# Varying a nanobody against a DUF2513 protein

The surface covered by this nanobody, on a DUF2513 domain-containing protein from Bacillota, consisted mainly of a helix face and the strands beside it. The target sequence may represent just one domain of the protein.

Target: MGQLHIKGRILQLINENKALWDYEVADKILVEYNLTSDYWKKTVRVTLTDLYSSGLIESLEEKLDDGKHFEQDKILFKFAMTGFGLSRMRDTALL

Starting nanobody: DVQLVESGGGVVQPGGSLRLSCVASGYAVSRLIMGWYRQAPGKEREKVAHIYIGGVLLYADSAKGRFTISRDESKNTVYLQMNSLRPEDTAAYYCRAVNLSEQRLYWGQGTLVTVSS

Predicted starting complex, target first:
């Protein structure tokens, strides 16, 4: 069975867990898709940025990265689905 | 760096209206996730309304039907139109910008709204 596109799976993971930090989403995706490089970790982060900028997800909490996740002194976001994002998931059969 | 300056706060009677403005500099508001937050004395800061880069609007339940967020790109300004104001809307109102290109978050200094008879 083929794997779901990473963008769609990211939405599912956030929905299933109610809320996840961006680095937690990255960790789960890398494990689930058997990805190990730092490049893919950054790719997941860029995908989250796209979803956030479009309003499909929202941030419930923010903290500064101490350098242990992505990059020191960049902001970390704890993401949750928006009502708009849930509606989009239903329309695209991700639920 | 992004700088945010709020204005338009004041004292108003219940049922009244106010329009808050947030003038941004250093970056175009069309490329930022812009939002309004408020904090009443002794309470935690809470979301009020957001306008996303693509123009999607999201409102807190307490704001739905009464408040409208909007963006004027030519003045690099975001507004919060507040109608049917209630005493429980009394708070300091803050503008927030998220710059995803820099992965940074910016706050204004706030503007005070007091709703009392």
């Amino acid at each position: 069975m083929g794997q779901l596109h990473i963008k769609g799976r990211i939405l599912q993971l956030i929905n299933e867990n109610k809320a996840l930090w961006d680095y937690e989403v990255a960790d789960k995706i890398l494990v689930e898709y058997n990805l190990t490089s730092d490049y893919w970790k950054k790719t997941v982060r860029v995908t989250l940025t796209d979803l956030y900028s479009s309003g499909l997800i929202e941030s419930l909490e923010e903290k500064l990265d101490d350098g242990k996740h992505f990059e020191q002194d960049k902001i970390l976001f704890k993401f949750a689905m928006t009502g708009f994002g849930l509606s989009r998931m239903r329309d695209t059969a991700l639920l | 760096d992004v700088q945010l300056v709020e204005s338009g706060g004041g004292v108003v009677q219940p049922g009244g209206s106010l329009r808050l403005s947030c003038v941004a500099s250093g970056y175009a508001v069309s490329r930022l996730i812009m939002g309004w937050y408020r904090q009443a004395p002794g309470k935690e800061r809470e979301k009020v309304a957001h306008i996303y880069i693509g123009g999607v609007l999201l409102y807190a339940d307490s704001a739905k039907g009464r408040f409208t967020i909007s963006r004027d790109e030519s003045k690099n300004t975001v507004y919060l139109q507040m109608n049917s104001l209630r005493p429980e809307d009394t708070a300091a109102y803050y503008c927030r910008a998220v710059n995803l290109s820099e992965q940074r978050l910016y706050w204004g200094q706030g503007t005070l709204v007091t709703v009392s008879s």

Both chains are numbered sequentially, with no antibody numbering scheme. All structures and effects here were computed, by comparing predicted interfaces, and none was measured.

The target's helix presented R45, T49, Y52, S53 and S54, followed by G55 in a loop. Its strands supplied E58, S59, E62, K74, I75 and F77, with T82 and F84 off to one side. The binder's CDR1 and CDR2 lay against the end of the helix, framework K47 paired with target E58, and CDR3 spanned helix and strands. Each variant was made from the working design, the best so far, and compared with it. Edited positions always belong to the binder.

## 1. Positions 52, 54 and 98

With Y to G at position 52, G to R at position 54 and V to A at position 98, predicted binding was weaker. The binder's tyrosine had covered target Y52 through G55, whereas glycine only grazed Y52. Alanine lost valine's contact with target F77, and arginine settled against target S53 and S54. The binder shifted, breaking its K47 salt bridge to target E58. Lost packing is a plausible cause, and the starting design stayed.

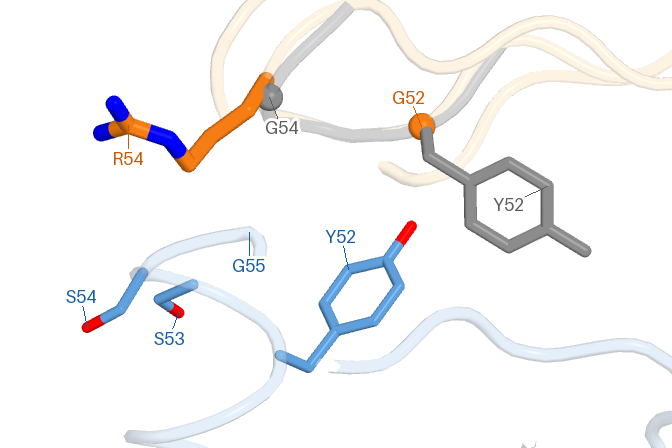
Y to G at position 52 and G to R at position 54 by target Y52 through G55, with the old binder laid onto the new pose, old side chains gray, new ones orange and target residues blue. Dashes in these pictures mark polar contacts in a single prediction; the description keeps to bonds found in a majority of the models.

## 2. Positions 52, 58 and 100

Y to R at position 52, L to Q at position 58 and L to W at position 100 had a strongly negative predicted effect and were dropped. No reliable binding arrangement emerged. The original residues had packed against the target's helix end, T82 and the patch around F77, respectively. Added polarity or bulk could have upset any of these.

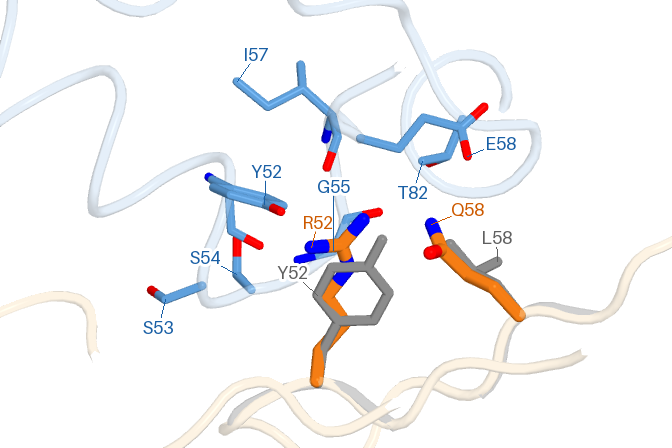
Y to R at position 52 and L to Q at position 58 near target Y52, E58 and T82, with the variant laid onto the earlier pose.

## 3. Position 103

Q to L at position 103, in CDR3, strengthened the modelled interaction. Leucine gave up glutamine's hydrogen bond to target R45 but kept the packing on target K74 and the main-chain hydrogen bond with target I75. A nonpolar side chain probably suited the hydrocarbon stem of that lysine, and an exposed hydrogen bond often earns little because water competes for it. This became the working design.

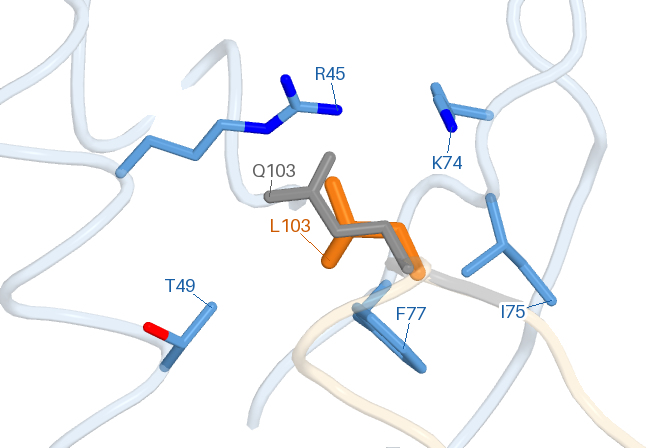
Q to L at position 103 near target R45, K74 and I75.

## 4. Positions 33, 52 and 105

Predicted binding was far weaker after I to V at position 33, Y to N at position 52 and L to F at position 105. The binder could not be placed with confidence, and the variant was discarded. Asparagine may have been too small to replace the ring over the helix end, though the other edits also disturbed packing, against target Y52 and S53 and against E62 and I75.

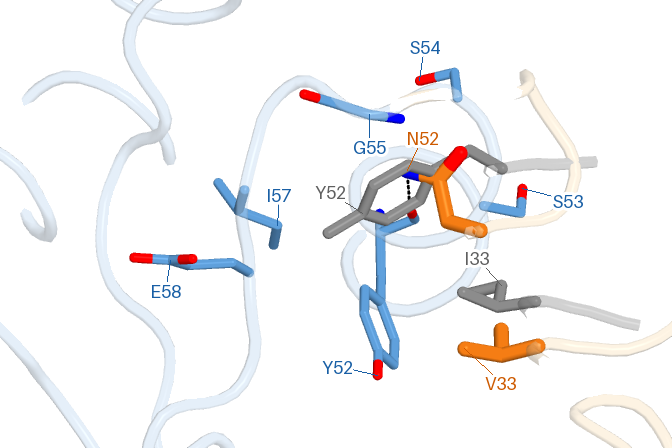
Y to N at position 52 and I to V at position 33 near target Y52 through G55.

## 5. Positions 33, 52, 58 and 96

I to V at position 33, Y to E at position 52, L to I at position 58 and R to P at position 96 made the modelled interaction much weaker, with no trustworthy pose. Binder R96 had formed a salt bridge with target E62 and a hydrogen bond to target Y52, and proline can make neither. Glutamate would also bring a like charge toward target E58. None of the edits was kept.

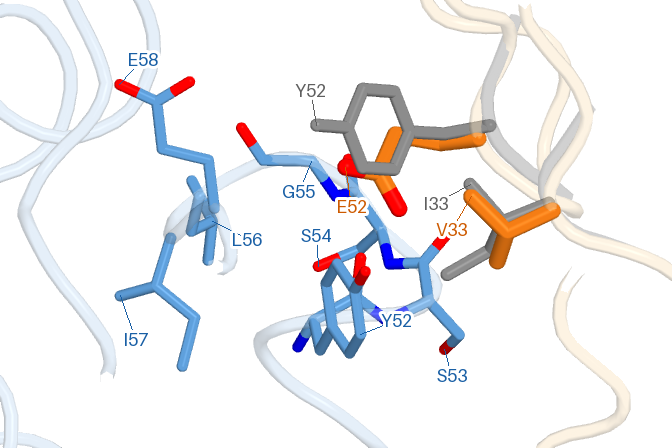
Y to E at position 52 and I to V at position 33 near target Y52 and E58, with the variant laid onto the earlier pose.

## 6. Positions 58, 96 and 100

For L to Q at position 58, R to K at position 96 and L to F at position 100, the predicted effect was sharply negative. Docking was uncertain and the variant was set aside. Lysine retains the charge but may not bridge target E62 and Y52 as arginine did. Equally, phenylalanine may have crowded leucine's place among target T49, Y52, S53 and F77.

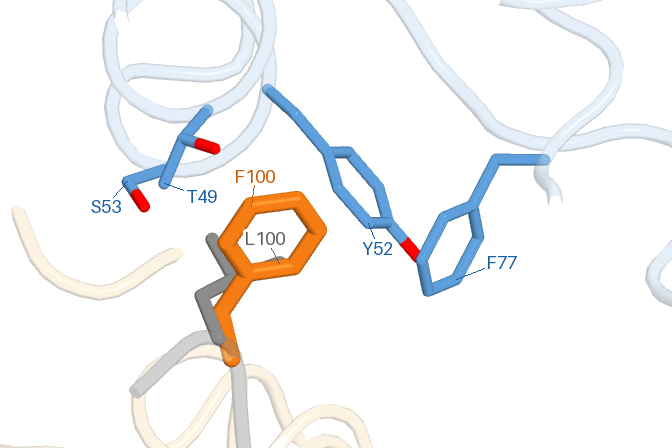
L to F at position 100 among target T49, Y52, S53 and F77.

## 7. Positions 33, 52 and 98

I to V at position 33, Y to F at position 52 and V to I at position 98 gave stronger predicted binding. Phenylalanine lay on target Y52, G55 and E58, so the tyrosine hydroxyl appeared dispensable. Valine kept contact with target Y52 but lost S53, while isoleucine retained target Y52 and F77.

CDR2 also resettled: binder G54 gained a main-chain hydrogen bond with target S53, V56 reached target G55, and L58 moved from target T82 to E58. No single edit can take the credit, and all three were carried forward.

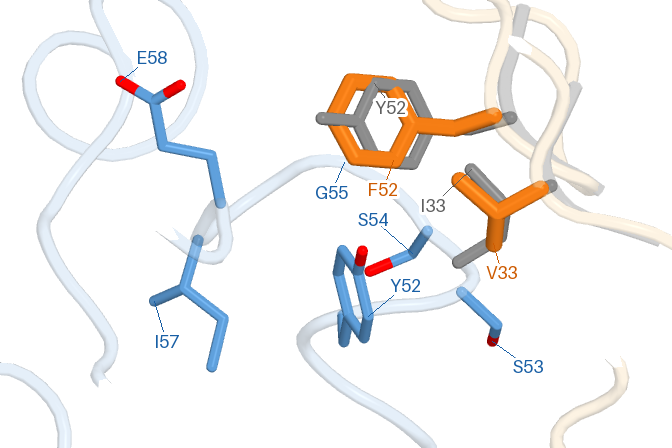
Y to F at position 52 and I to V at position 33 near target Y52, G55 and E58.

## 8. Position 53

I to Y at position 53 left predicted binding essentially unchanged. Both residues packed on target S53 and hydrogen-bonded to it through the main chain, so the ring found no new partner. Binder F52 gained contact with that serine, while binder G54 and V56 lost their recent gains. Isoleucine stayed.

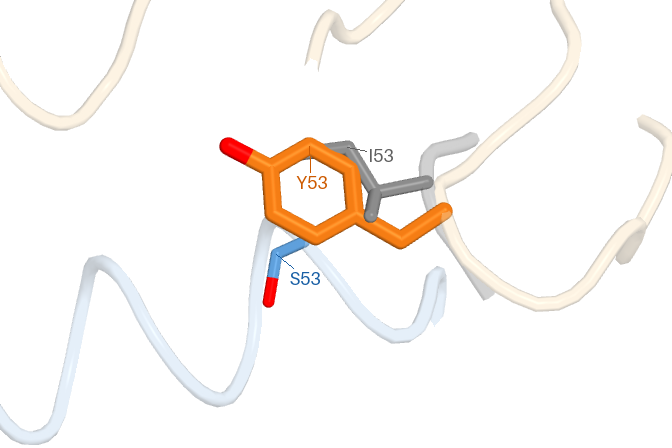
I to Y at position 53 beside target S53.

## 9. Position 53 again

The modelled interaction got weaker with I to L at position 53, so it was not adopted. Leucine kept both interactions with target S53, and its neighbours changed just as they had with tyrosine. The contacts therefore do not explain why these two variants fared differently.

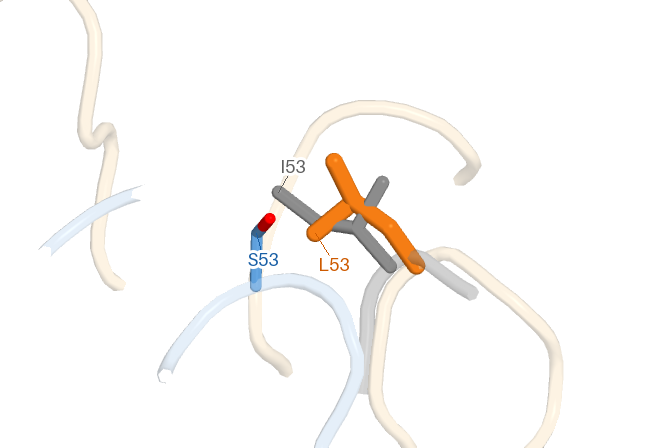
I to L at position 53 beside target S53.

## 10. Positions 52, 58 and 100

F to G at position 52, L to V at position 58 and L to Q at position 100 had a negative predicted effect. Glycine and valine scarcely reached the target. Glutamine left target Y52, S53 and F77 for V46 and T49, and hydrogen-bonded to D50. The binder moved, gaining hydrogen bonds to target Y52 but losing the grip of its I53 on target S53. The new polar contacts apparently did not repay the lost ones, and the working design stood.

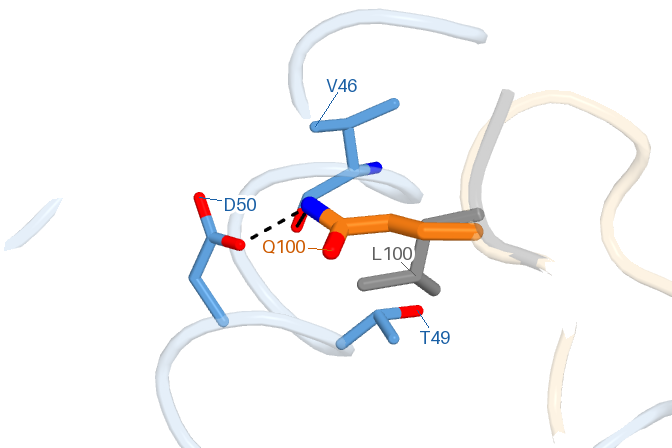
L to Q at position 100 near target V46, T49 and D50, with the old binder laid onto the new pose.

## 11. Positions 58, 98 and 103

With L to N at position 58, I to M at position 98 and L to W at position 103, predicted binding was much weaker and the variant was rejected. Without a dependable pose, the cause remained open. Tryptophan may have been too bulky beside target K74, methionine may have fitted poorly against target Y52 and F77, or asparagine may have lost the packing on target E58.

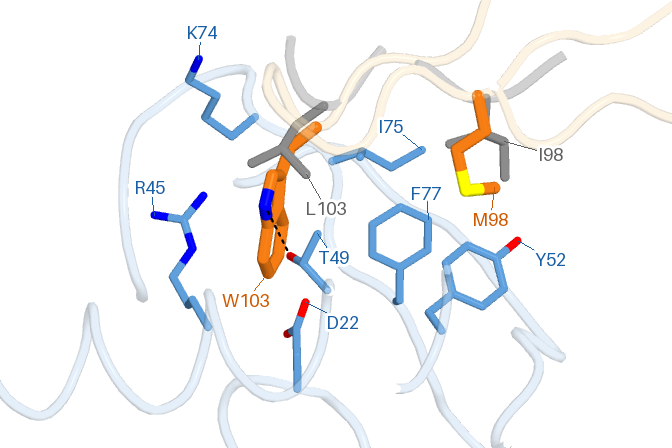
L to W at position 103 and I to M at position 98 near target Y52, K74, I75 and F77.

## 12. Positions 58, 96 and 100

L to M at position 58, R to Q at position 96 and L to I at position 100 greatly weakened the modelled interaction, leaving no convincing complex. Neutral glutamine cannot keep the salt bridge to target E62. Isoleucine branches closer to the backbone than leucine and may have sat badly against target Y52, S53 and F77. The working design remained.

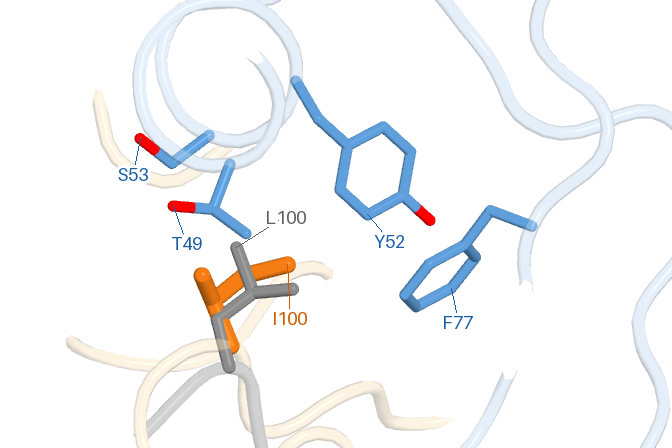
L to I at position 100 among target T49, Y52, S53 and F77.

## 13. Position 52

F to I at position 52, on its own, made predicted binding far weaker. Isoleucine still touched target Y52 and G55 and added S53, but no longer reached E58. Binder K47 and L58 lost their contacts with that glutamate too, and binder I53 lost its main-chain hydrogen bond. Hydrophobicity alone seemed insufficient: the flat ring probably held the surrounding contacts in register. Phenylalanine was retained.

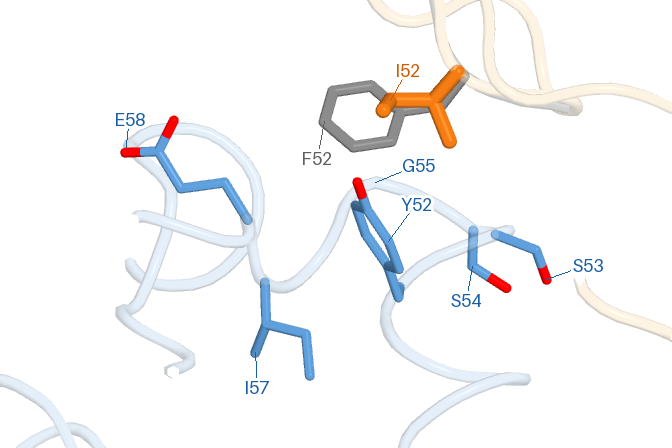
F to I at position 52 near target Y52, S53, G55 and E58.

## 14. Positions 33, 52 and 103

The predicted effect of V to L at position 33, F to E at position 52 and L to I at position 103 was strongly negative. No clear pose was found, and the edits were dropped. Trading the ring for an acid near target E58 is the likeliest cause, although the altered shapes facing target Y52 and K74 could have contributed.

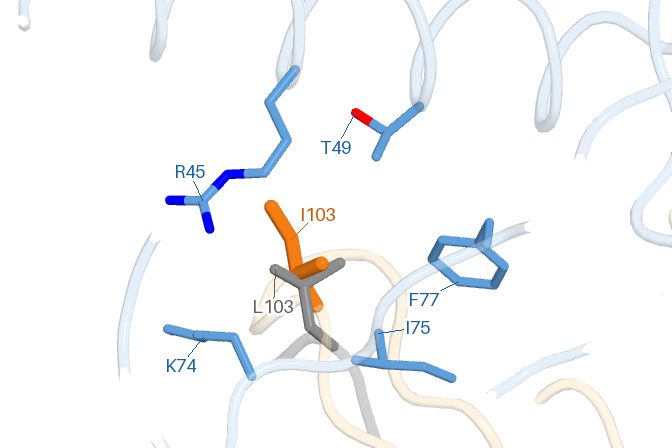
L to I at position 103 near target R45, K74 and I75.

## 15. Positions 54, 58 and 100

G to F at position 54, L to V at position 58 and L to N at position 100 left the modelled interaction much weaker. Phenylalanine packed on target S54, but glycine's main-chain hydrogen bond to target S53 disappeared. Valine touched target T82 instead of E58. Asparagine hydrogen-bonded to target T49 and S53 while abandoning the rings of Y52 and F77, probably a poor exchange. Nothing was carried forward.

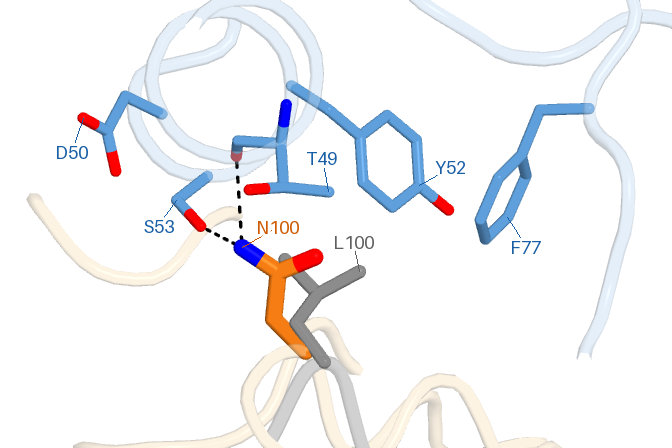
L to N at position 100 near target T49, Y52, S53 and F77.

## 16. Position 102

Predicted binding was weaker with E to S at position 102, and glutamate stayed. The backbone hydrogen bond to target K74 survived, so direct contacts offer no explanation. The lost negative charge may have provided some longer-range attraction to that lysine.

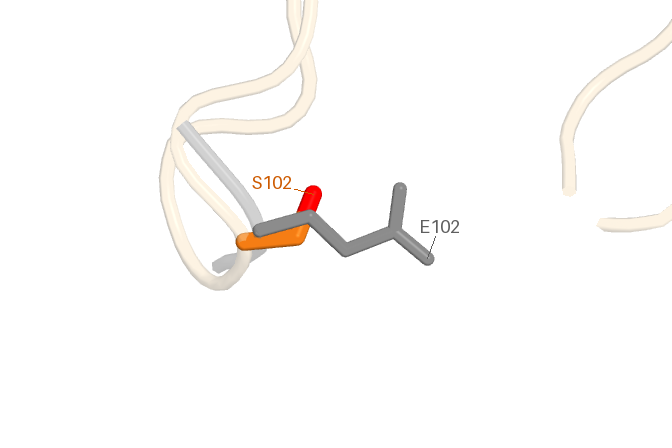
E to S at position 102, with no target residue close enough to be drawn.

## 17. Positions 54, 103 and 105

G to N at position 54, L to F at position 103 and L to F at position 105 produced a large negative predicted effect. Yet asparagine added packing and a hydrogen bond at target S54, and binder F103 extended to target R45 and T49. The visible loss was at position 105, which kept target I75 but left E62. That loss, or strain from two new rings, may have outweighed the gains. The variant was discarded.

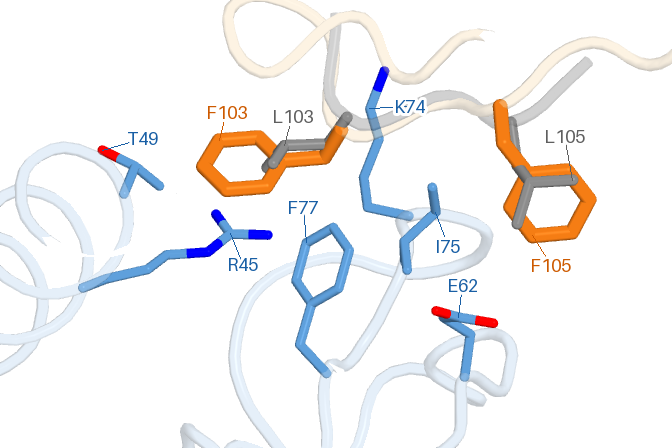
L to F at positions 103 and 105 near target R45, T49, E62, K74 and I75.

## 18. Positions 54, 98, 103 and 105

G to S at position 54, I to V at position 98, L to M at position 103 and L to I at position 105 made the modelled interaction stronger. Serine kept the main-chain bond with target S53 and added packing and a hydrogen bond at target S54. Methionine retained target K74 and I75 and spread onto R45, T49 and F77, perhaps helped by its flexibility.

Isoleucine preserved contact with both target E62 and I75, while the restored valine touched only target F77. The four edits entered the working design together, their individual contributions unresolved.

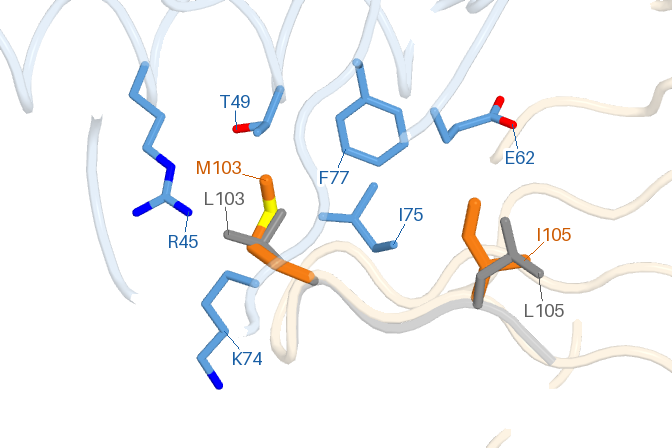
L to M at position 103 and L to I at position 105 near target R45, T49, E62, K74, I75 and F77.

## 19. Position 105

After I to T at position 105, predicted binding was far weaker. Threonine still touched target I75 but lost E62, and binder R96 lost its hydrogen bond to target Y52. The larger aliphatic residue may have both covered the strands and supported that arginine. Isoleucine was kept.

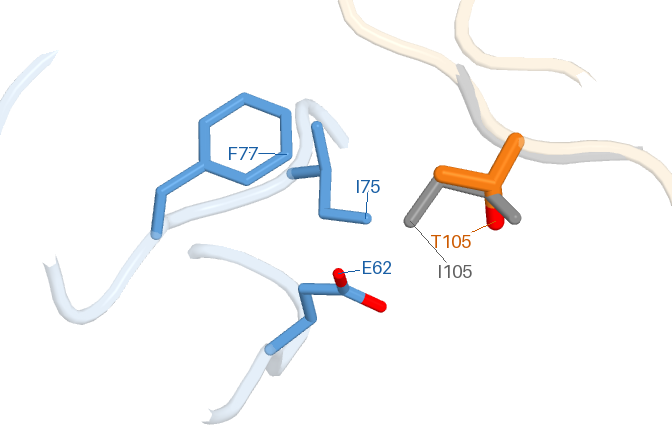
I to T at position 105 near target E62, I75 and F77.

## What this target wants from a binder

The best design was variant 18, with a confidently modelled interface and far stronger predicted binding than the start. It differed from the start at binder V33, F52, S54, M103 and I105.

Final nanobody: DVQLVESGGGVVQPGGSLRLSCVASGYAVSRLVMGWYRQAPGKEREKVAHIFISGVLLYADSAKGRFTISRDESKNTVYLQMNSLRPEDTAAYYCRAVNLSEMRIYWGQGTLVTVSS

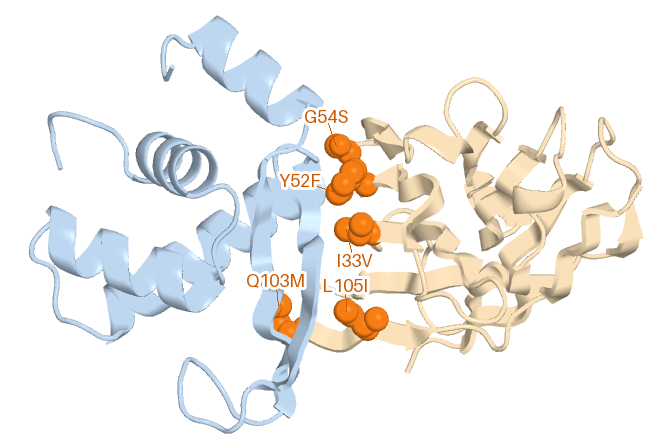
The whole final complex, with the target pale blue, the binder pale orange and side chains that differ from the start as orange spheres.

The predictions favor an aromatic ring at binder position 52, over target Y52 and G55, and a nonpolar side chain at 103, against target K74. At 105 they favor leucine or isoleucine, spanning target E62 and I75. Single edits support these choices, and also isoleucine or tyrosine over leucine at 53 and glutamate over serine at 102.

More tentatively, they favor keeping binder L100 against the target's helix and F77, R96 paired with target E62, and L58 beside target E58. Every replacement at these positions fared badly, but always alongside other edits. Valine suited 33, valine or isoleucine 98, and serine 54, again within combinations. The salt bridge from binder K47 to target E58 and the main-chain bonds to target S53 and I75 completed the interface. Binder R104 lay near the like charge of target K74 and was never varied.

The predictions argue against losing the ring at 52, putting a small polar residue at 105, or trading aromatic contacts at 100 for hydrogen bonds. Bulky aromatics in CDR3 also warrant caution, since they appeared only in variants predicted to bind much more weakly.